The target was the ATP synthase F1 complex delta/epsilon subunit N-terminal domain-containing protein from Bacteroidota.

Target sequence: MKLEIISPEKTYFKGDVDSVTLPGILGPFQILNNHAPLISLLTKGLIEFSTNGHIKEMKISDGFVEVSNNNITVCIDPIKKKVKLDE

Starting antibody Fv, with heavy (H:) and light (L:) chains each numbered sequentially: VH: QVQLVQSGAEVKKPGSSVKVSCKASGYTSGFYAISWVRQAPGQGLEYLGIIIVFIKTINYNEKFKGRVTITADKSTSTAYMELSSLRSEDTAVYYCARINLRRSSPSYGFEVWGQGTMVTVSS VL: DVVMTQSPLSLPVTLGQPASISCRSSQSLLDEGQVIFLYWFQQRPGQSPRRLIYEVSKRDSGVPDRFSGSGSGTDFTLKISRVEAEDVGVYYCMQFNFRQSTFGQGTKLEIK

The predicted pose of the binder on its target:
Amino acid sequence: MKLEIISPEKTYFKGDVDSVTLPGILGPFQILNNHAPLISLLTKGLIEFSTNGHIKEMKISDGFVEVSNNNITVCIDPIKKKVKLDE
Amino acid sequence: QVQLVQSGAEVKKPGSSVKVSCKASGYTSGFYAISWVRQAPGQGLEYLGIIIVFIKTINYNEKFKGRVTITADKSTSTAYMELSSLRSEDTAVYYCARINLRRSSPSYGFEVWGQGTMVTVSS
Amino acid sequence: DVVMTQSPLSLPVTLGQPASISCRSSQSLLDEGQVIFLYWFQQRPGQSPRRLIYEVSKRDSGVPDRFSGSGSGTDFTLKISRVEAEDVGVYYCMQFNFRQSTFGQGTKLEIK
Repeated sequence: MKLEIISPEKTYFKGDVDSVTLPGILGPFQILNNHAPLISLLTKGLIEFSTNGHIKEMKISDGFVEVSNNNITVCIDPIKKKVKLDE
Repeated sequence: QVQLVQSGAEVKKPGSSVKVSCKASGYTSGFYAISWVRQAPGQGLEYLGIIIVFIKTINYNEKFKGRVTITADKSTSTAYMELSSLRSEDTAVYYCARINLRRSSPSYGFEVWGQGTMVTVSS
Repeated sequence: DVVMTQSPLSLPVTLGQPASISCRSSQSLLDEGQVIFLYWFQQRPGQSPRRLIYEVSKRDSGVPDRFSGSGSGTDFTLKISRVEAEDVGVYYCMQFNFRQSTFGQGTKLEIK
């Protein structure tokens, strides 16, 4: 799967991932390979993703996600605080 | 304050195409979508499709798939809806509506509507 | 496709009396991990639609508190506790997701 985490001003991550866990409005949910198409709103919480054997995290306050054809685009609102996480 | 201003009324012949514009003003940043909705005279509201402007993700009502094309130009803050192969039953007022892609209020969309564009299809 | 069915389609009401509009979806709007995106719009004659209620029951800013929304699953209701002359128009329910959105047929509210 390919993950891209963006705001209108910048890209926070772009690369291949094995899994993504997102802070859904009703609780965390996970995207794996061949997930059905989805557009969903996100709430305050953690984005967690596995890439090249490493687990990375990013704290967000608001956003949405689109999943289609193993492409995951996570859009975060630049008006809210953003936390960069390095592994 | 966000406002949506649409292009003017159009009269078209059957088999032609129409392209309606929807210009957004009063906003500078953030994620939003533009949805298109129509209303035939004396009839209800009918969804046509949506574009998420920043990432250009587009979804169409399957009834109109193949005839409707939705695009956006970020440099002019303008969305477009083009309907091809026009028929008399396509005579309607066409609306654009904004969808704010934030969870917070007034999130979840359709909070701002354009004034409508009358499209008349007649032979 | 999700079909939204409103009743009644015509609603004559005496000023000051309550009004109730039903909206039923052909399948449950509950989804795992997602909020129900159910809206109510008001369209006055010659005007664009105006959002009244979002997320089933949340009133938009500037909407009088005599308007309320409720429901879950497949059954949703818009209530006006005391109808005023300015409430004349057509009311639409709508379900929304980014893949499919459908309106009910509309309910025309008129003063007797």

None of these binders was made or tested; all structures and binding effects are predictions.

The first mutant introduced I to M at position H:52 and R to P at H:102, and gave no real shift in predicted binding. Methionine kept target I39 but lost F64 (unprefixed residues are the target's). Proline gave up I79 and a salt bridge to D77, settling against D62 and G63. Either these contacts were dispensable or the effects cancelled. The starting design remained the running best.

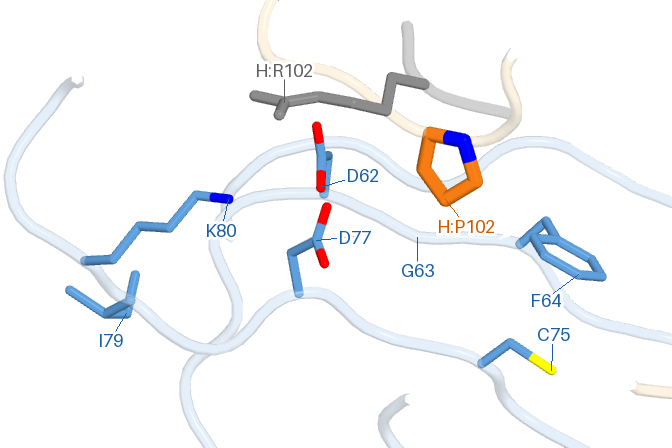
R to P at H:102 near D62, G63 and D77, with the old side chain gray, the new one orange and target residues blue. Here and below, any dashes link polar atoms that lie close in one sampled model; the description keeps to bonds found in a majority of the models.

Once F to K at position H:31 was introduced, the antibody became a weaker predicted binder. This CDR-H1 phenylalanine had covered S7, P8, F64, C75 and I76, and the mutant could not be placed reliably. Such a largely nonpolar patch probably disfavored a buried charge.

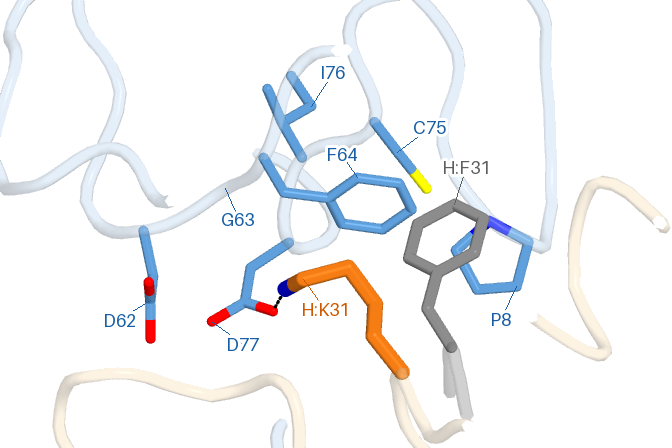
F to K at H:31 near P8, F64, C75 and I76.

With I to Y at position H:55 and R to H at H:102 in place, the binder was predicted to underperform the running best. Isoleucine had rested on F64, and arginine had paired with D77. The new pose was uncertain, so neither mutation could be singled out.

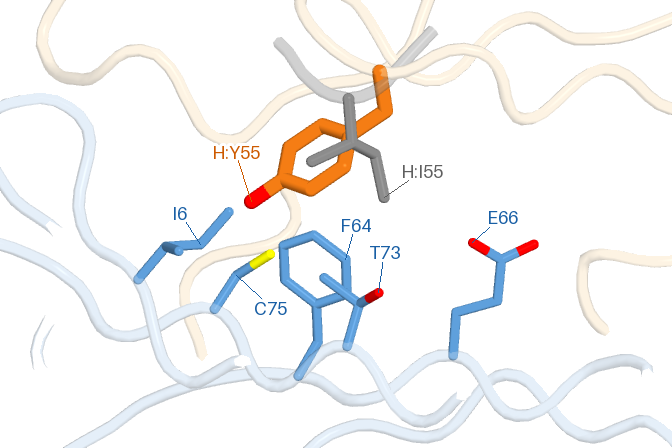
I to Y at H:55, superimposed on the earlier design's pose, near F64, E66 and T73.

Swapped into the running best, G to F at position L:33 boosted predicted binding and was kept. The CDR-L1 glycine had only grazed I25, whereas the ring reached F29 and L38. Covering that extra hydrophobic surface apparently outweighed the loss of contact between L:V35 and I25.

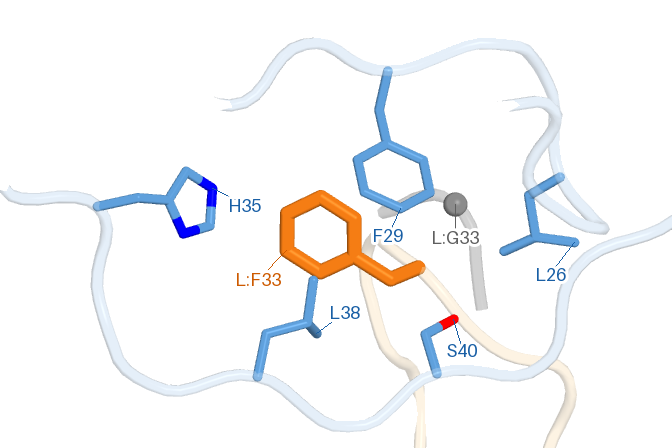
G to F at L:33 near L26, F29 and L38.

Introducing S to R at position H:104 and F to V at L:98 brought a steep decline in predicted binding. Serine had hydrogen-bonded to D62 through both backbone and side chain, while phenylalanine had covered I39 and L41. Disturbing either could have been costly, but there was no trustworthy pose to inspect.

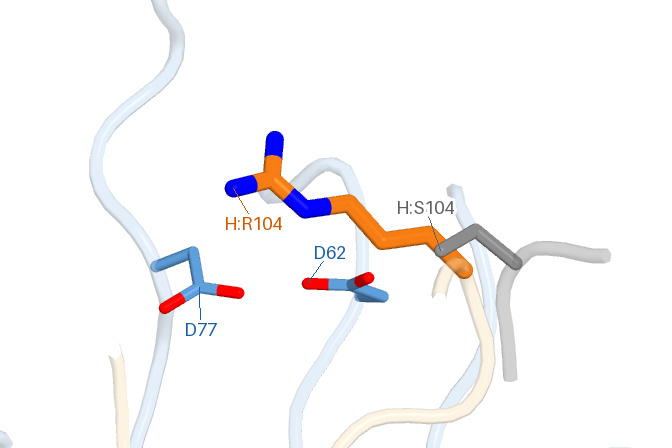
S to R at H:104 near D62 and D77.

Once F to M at position H:31 and R to Y at H:103 were introduced, the antibody became a tighter predicted binder, and both were carried forward. Methionine left S7, P8 and C75, kept F64 and I76, and added G63, while H:F54 picked up C75. Tyrosine lacked arginine's backbone hydrogen bond to D62 in this model, but spanned L41 as well as I25. Either mutation might have improved the nonpolar fit.

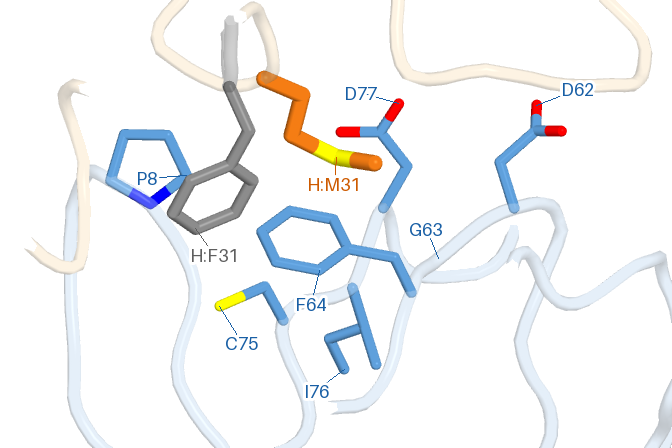
F to M at H:31 near G63, F64 and I76.

With S to Y at position H:107 and V to P at L:35 in place, the binder outperformed the running best in the predictions and replaced it. H:107 made no lasting target contact before or after. Proline, however, sat against I25 and L26, which valine had only brushed, and may have stiffened CDR-L1. H:Y103 gained a backbone hydrogen bond to D62, and L:Q34 moved its hydrogen bond from S40 to the I39 backbone. Neither mutation was tried alone.

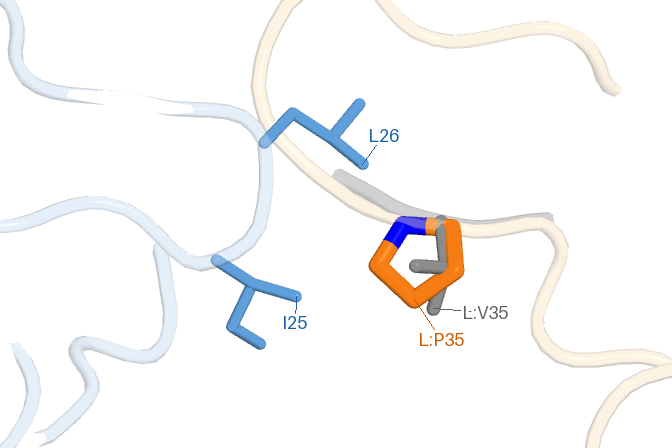
V to P at L:35 near I25 and L26.

Swapped into the running best, S to D at position H:104 impaired predicted binding. Aspartate bonded to T43 and the K44 backbone, but both of serine's hydrogen bonds to D62 disappeared, as did the one from H:Y103. Repulsion between the two carboxylates plausibly loosened this part of CDR-H3.

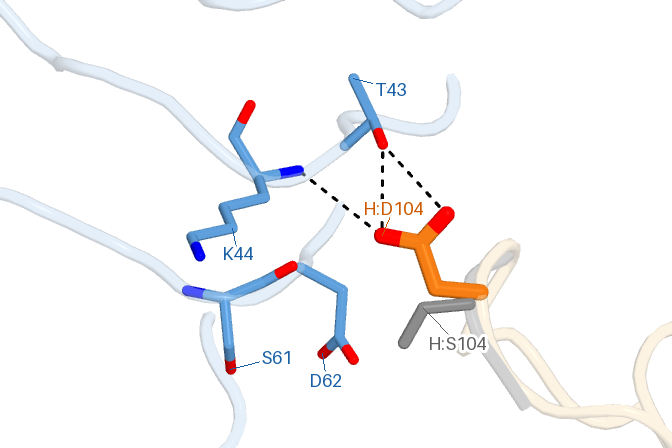
S to D at H:104 near T43, K44 and D62.

Introducing T to Y at position H:57 and S to Y at H:104 gave a decline in modelled binding. H:57 traded its hydrogen bond to E66 for contact with I39, and H:104 again abandoned D62 for T43. Since an uncharged residue also did this, the D62 site seemed to depend on serine's small size and hydroxyl placement, although losing E66 may have contributed to the decline.

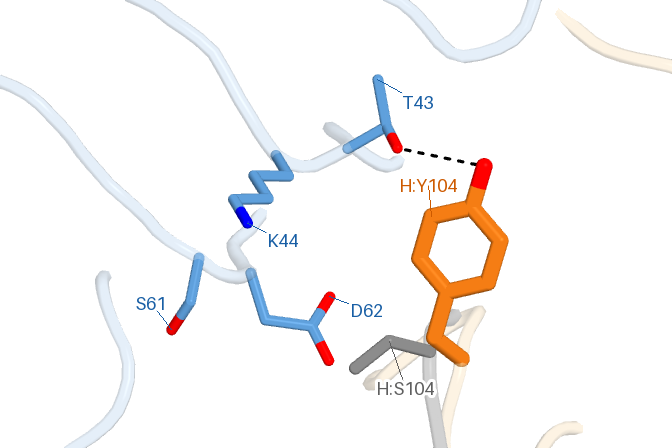
S to Y at H:104 near T43, S61 and D62.

Once Y to I at position H:103 was introduced, the antibody became a much weaker predicted binder. Isoleucine kept I25 and added L41 and T43, yet the backbones of both H:103 and H:104 lost their hydrogen bonds to D62. The beta-branched side chain probably shifted the loop, at a cost that extra packing could not repay.

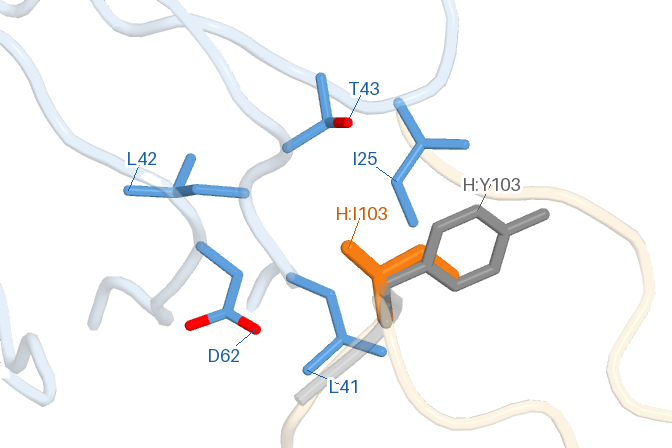
Y to I at H:103 near I25, L41, T43 and D62.

With F to L at position H:54 and F to I at L:37 in place, the binder was predicted to outperform the running best, and both mutations stayed. Leucine in CDR-H2 touched the same I6, S7, P8 and C75 as the ring had, while L:37 lost its hold on L41. Smaller side chains may have eased crowding, but the contacts did not explain the gain.

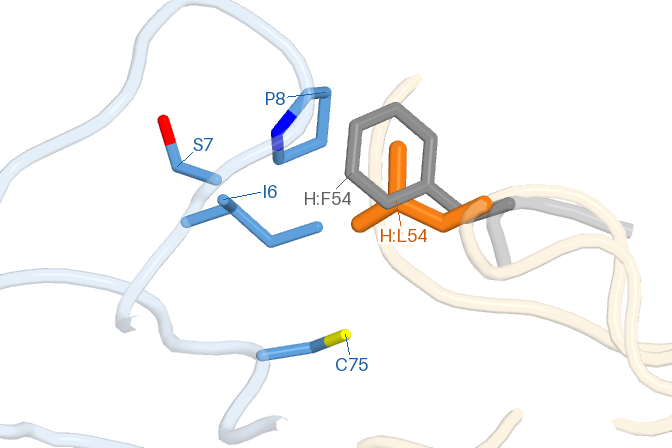
F to L at H:54 near I6, S7, P8 and C75.

Swapped into the running best, I to L at position H:52 and F to G at L:98 severely impaired predicted binding. Leucine retained I39 and F64, although nearby H:I55 came off F64. Glycine lost L41 and scarcely reached I39. A cavity where the ring had been seemed a likely cause, though the leucine could not be cleared.

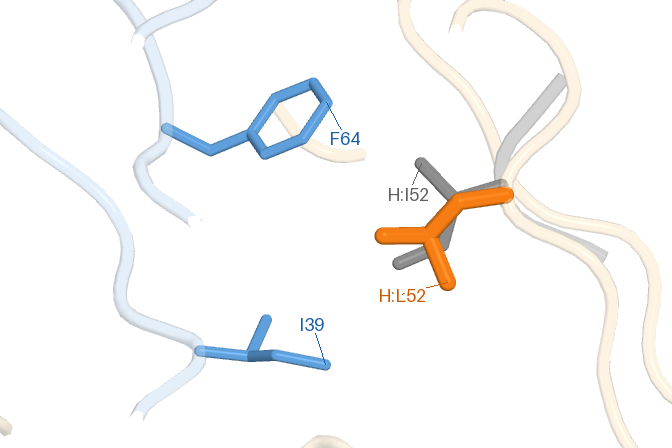
I to L at H:52 near I39 and F64.

Introducing L to W at position H:101 and D to E at L:31 produced a large decline in computed binding. Tryptophan met L41 and F64 just as leucine had, and L:31 stayed at the fringe of L26. The contacts offered no clear cause, though the indole may have been too bulky for this central site.

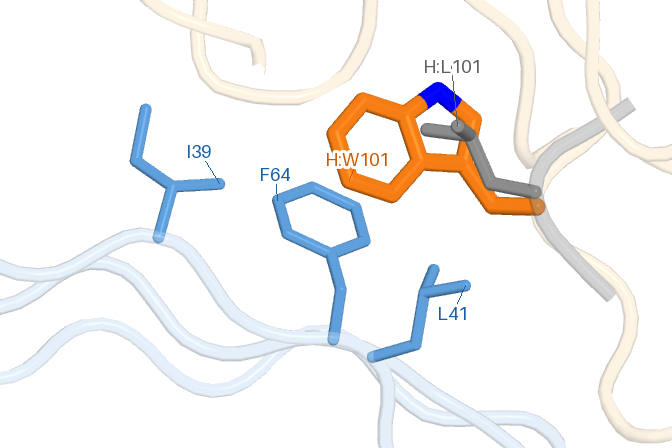
L to W at H:101 near I39, L41 and F64.

Once N to L at position H:59 was introduced, the antibody was predicted to bind neither more tightly nor more weakly, and the mutation was not kept. Both side chains merely skimmed I39, so the added hydrophobic surface presumably had little to cover. L:F98 lost contact with L41 without evident cost.

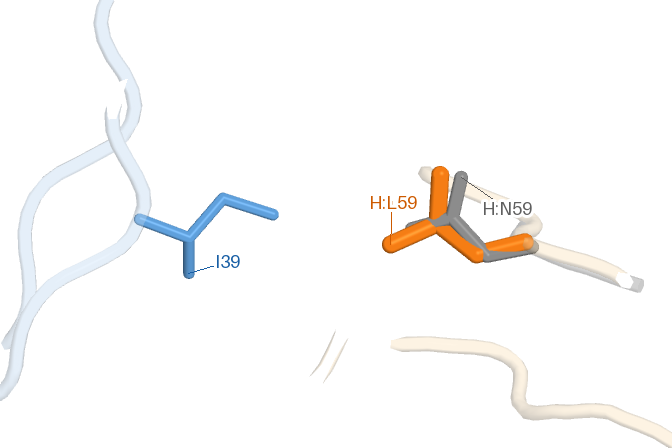
N to L at H:59 near I39.

With R to F at position H:102 in place, the binder underperformed the running best in the predictions. The ring lay across D62, G63, I76 and D77, but the D77 salt bridge was gone. Proline had been tolerated here in an earlier double mutant, so lost charge was perhaps only part of the cost; a large nonpolar ring against two aspartates may also have deprived them of water.

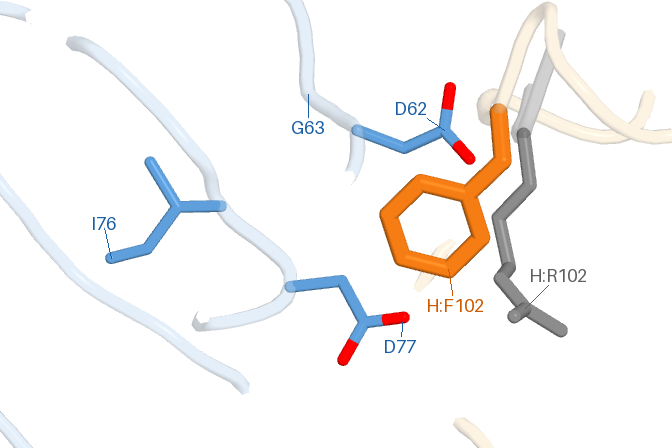
R to F at H:102 near D62, G63, I76 and D77.

Swapped into the running best, I to W at position H:55 and F to L at L:98 sharply impaired predicted binding. Tryptophan kept F64 but left E66 and spread over I6, S7, P8 and C75, ground already covered by H:L54. Crowding seemed plausible, since H:L54 lost I6, H:M31 lost C75 and H:I52 lost I39. Leucine at L:98 still met I39 and L41, though it may have filled the space less well than the ring.

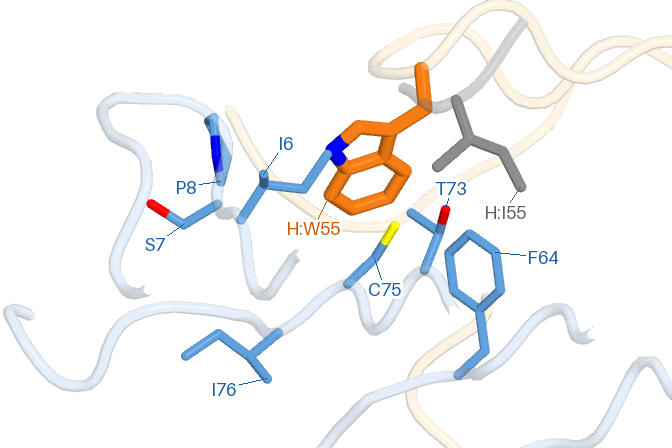
I to W at H:55 near I6, P8, F64 and C75.

Introducing M to F at position H:31 and L to F at H:54, both starting residues, gave a decline in predicted binding. H:F31 gained I6, S7, P8 and a backbone hydrogen bond to D77 but left D62 and G63, while H:F54 retained only P8. The two rings appeared to compete for one patch.

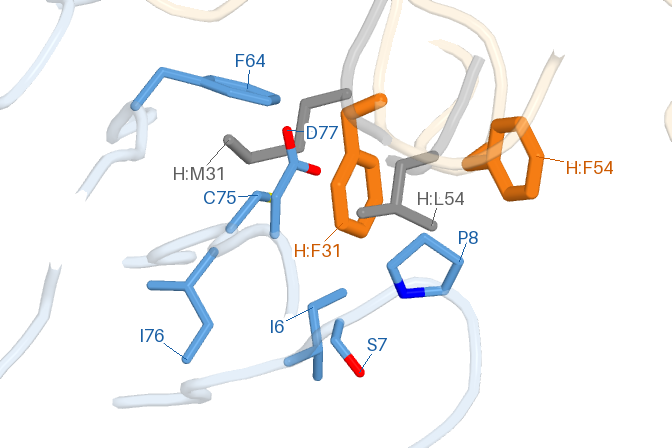
M to F at H:31 and L to F at H:54 near I6, P8, F64 and C75.

The overall best design therefore carried H:M31, H:L54, H:Y103, H:Y107, L:F33, L:P35 and L:I37. It was predicted to bind far better than the start, with a confidently modelled interface.

Its sequence: VH: QVQLVQSGAEVKKPGSSVKVSCKASGYTSGMYAISWVRQAPGQGLEYLGIIIVLIKTINYNEKFKGRVTITADKSTSTAYMELSSLRSEDTAVYYCARINLRYSSPYYGFEVWGQGTMVTVSS VL: DVVMTQSPLSLPVTLGQPASISCRSSQSLLDEFQPIILYWFQQRPGQSPRRLIYEVSKRDSGVPDRFSGSGSGTDFTLKISRVEAEDVGVYYCMQFNFRQSTFGQGTKLEIK

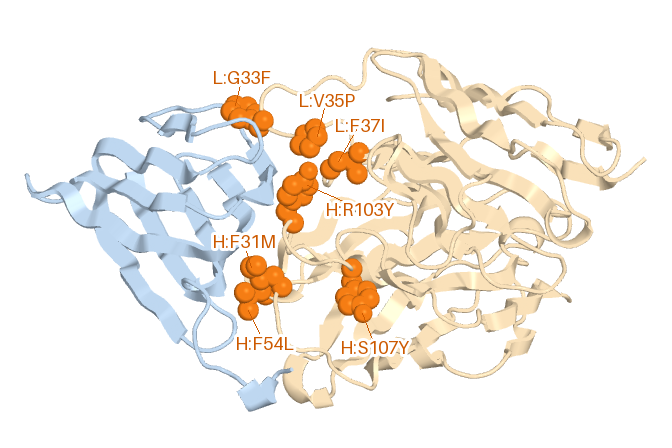
The whole final complex, with the target pale blue, the binder pale orange and side chains that differ from the start as orange spheres.

Against this target, the predictions favored medium-sized hydrophobic side chains over the strands bearing I6, I39, L41, F64 and C75, supplied by H:M31, H:I52, H:L54, H:I55 and H:L101. Aromatic rings suited L:33, on F29 and L38, and L:98, on I39 and L41, with H:Y108 also covering L41. Every mutant that shrank L:98 fared much worse, though each carried a second mutation. L:P35 covered the loop at I25 and L26.

Around this core, the predictions favored polar partners for the target's acids: serine at H:104 and the backbone of a tyrosine at H:103 for D62 and, less certainly, arginine at H:102 for D77 and threonine at H:57 for E66. They disfavored lysine at H:31, paired phenylalanines at H:31 and H:54, the mutants with tryptophan at H:55 or H:101, and new contacts bought at the expense of the hydrogen bonds between H:S104 and D62.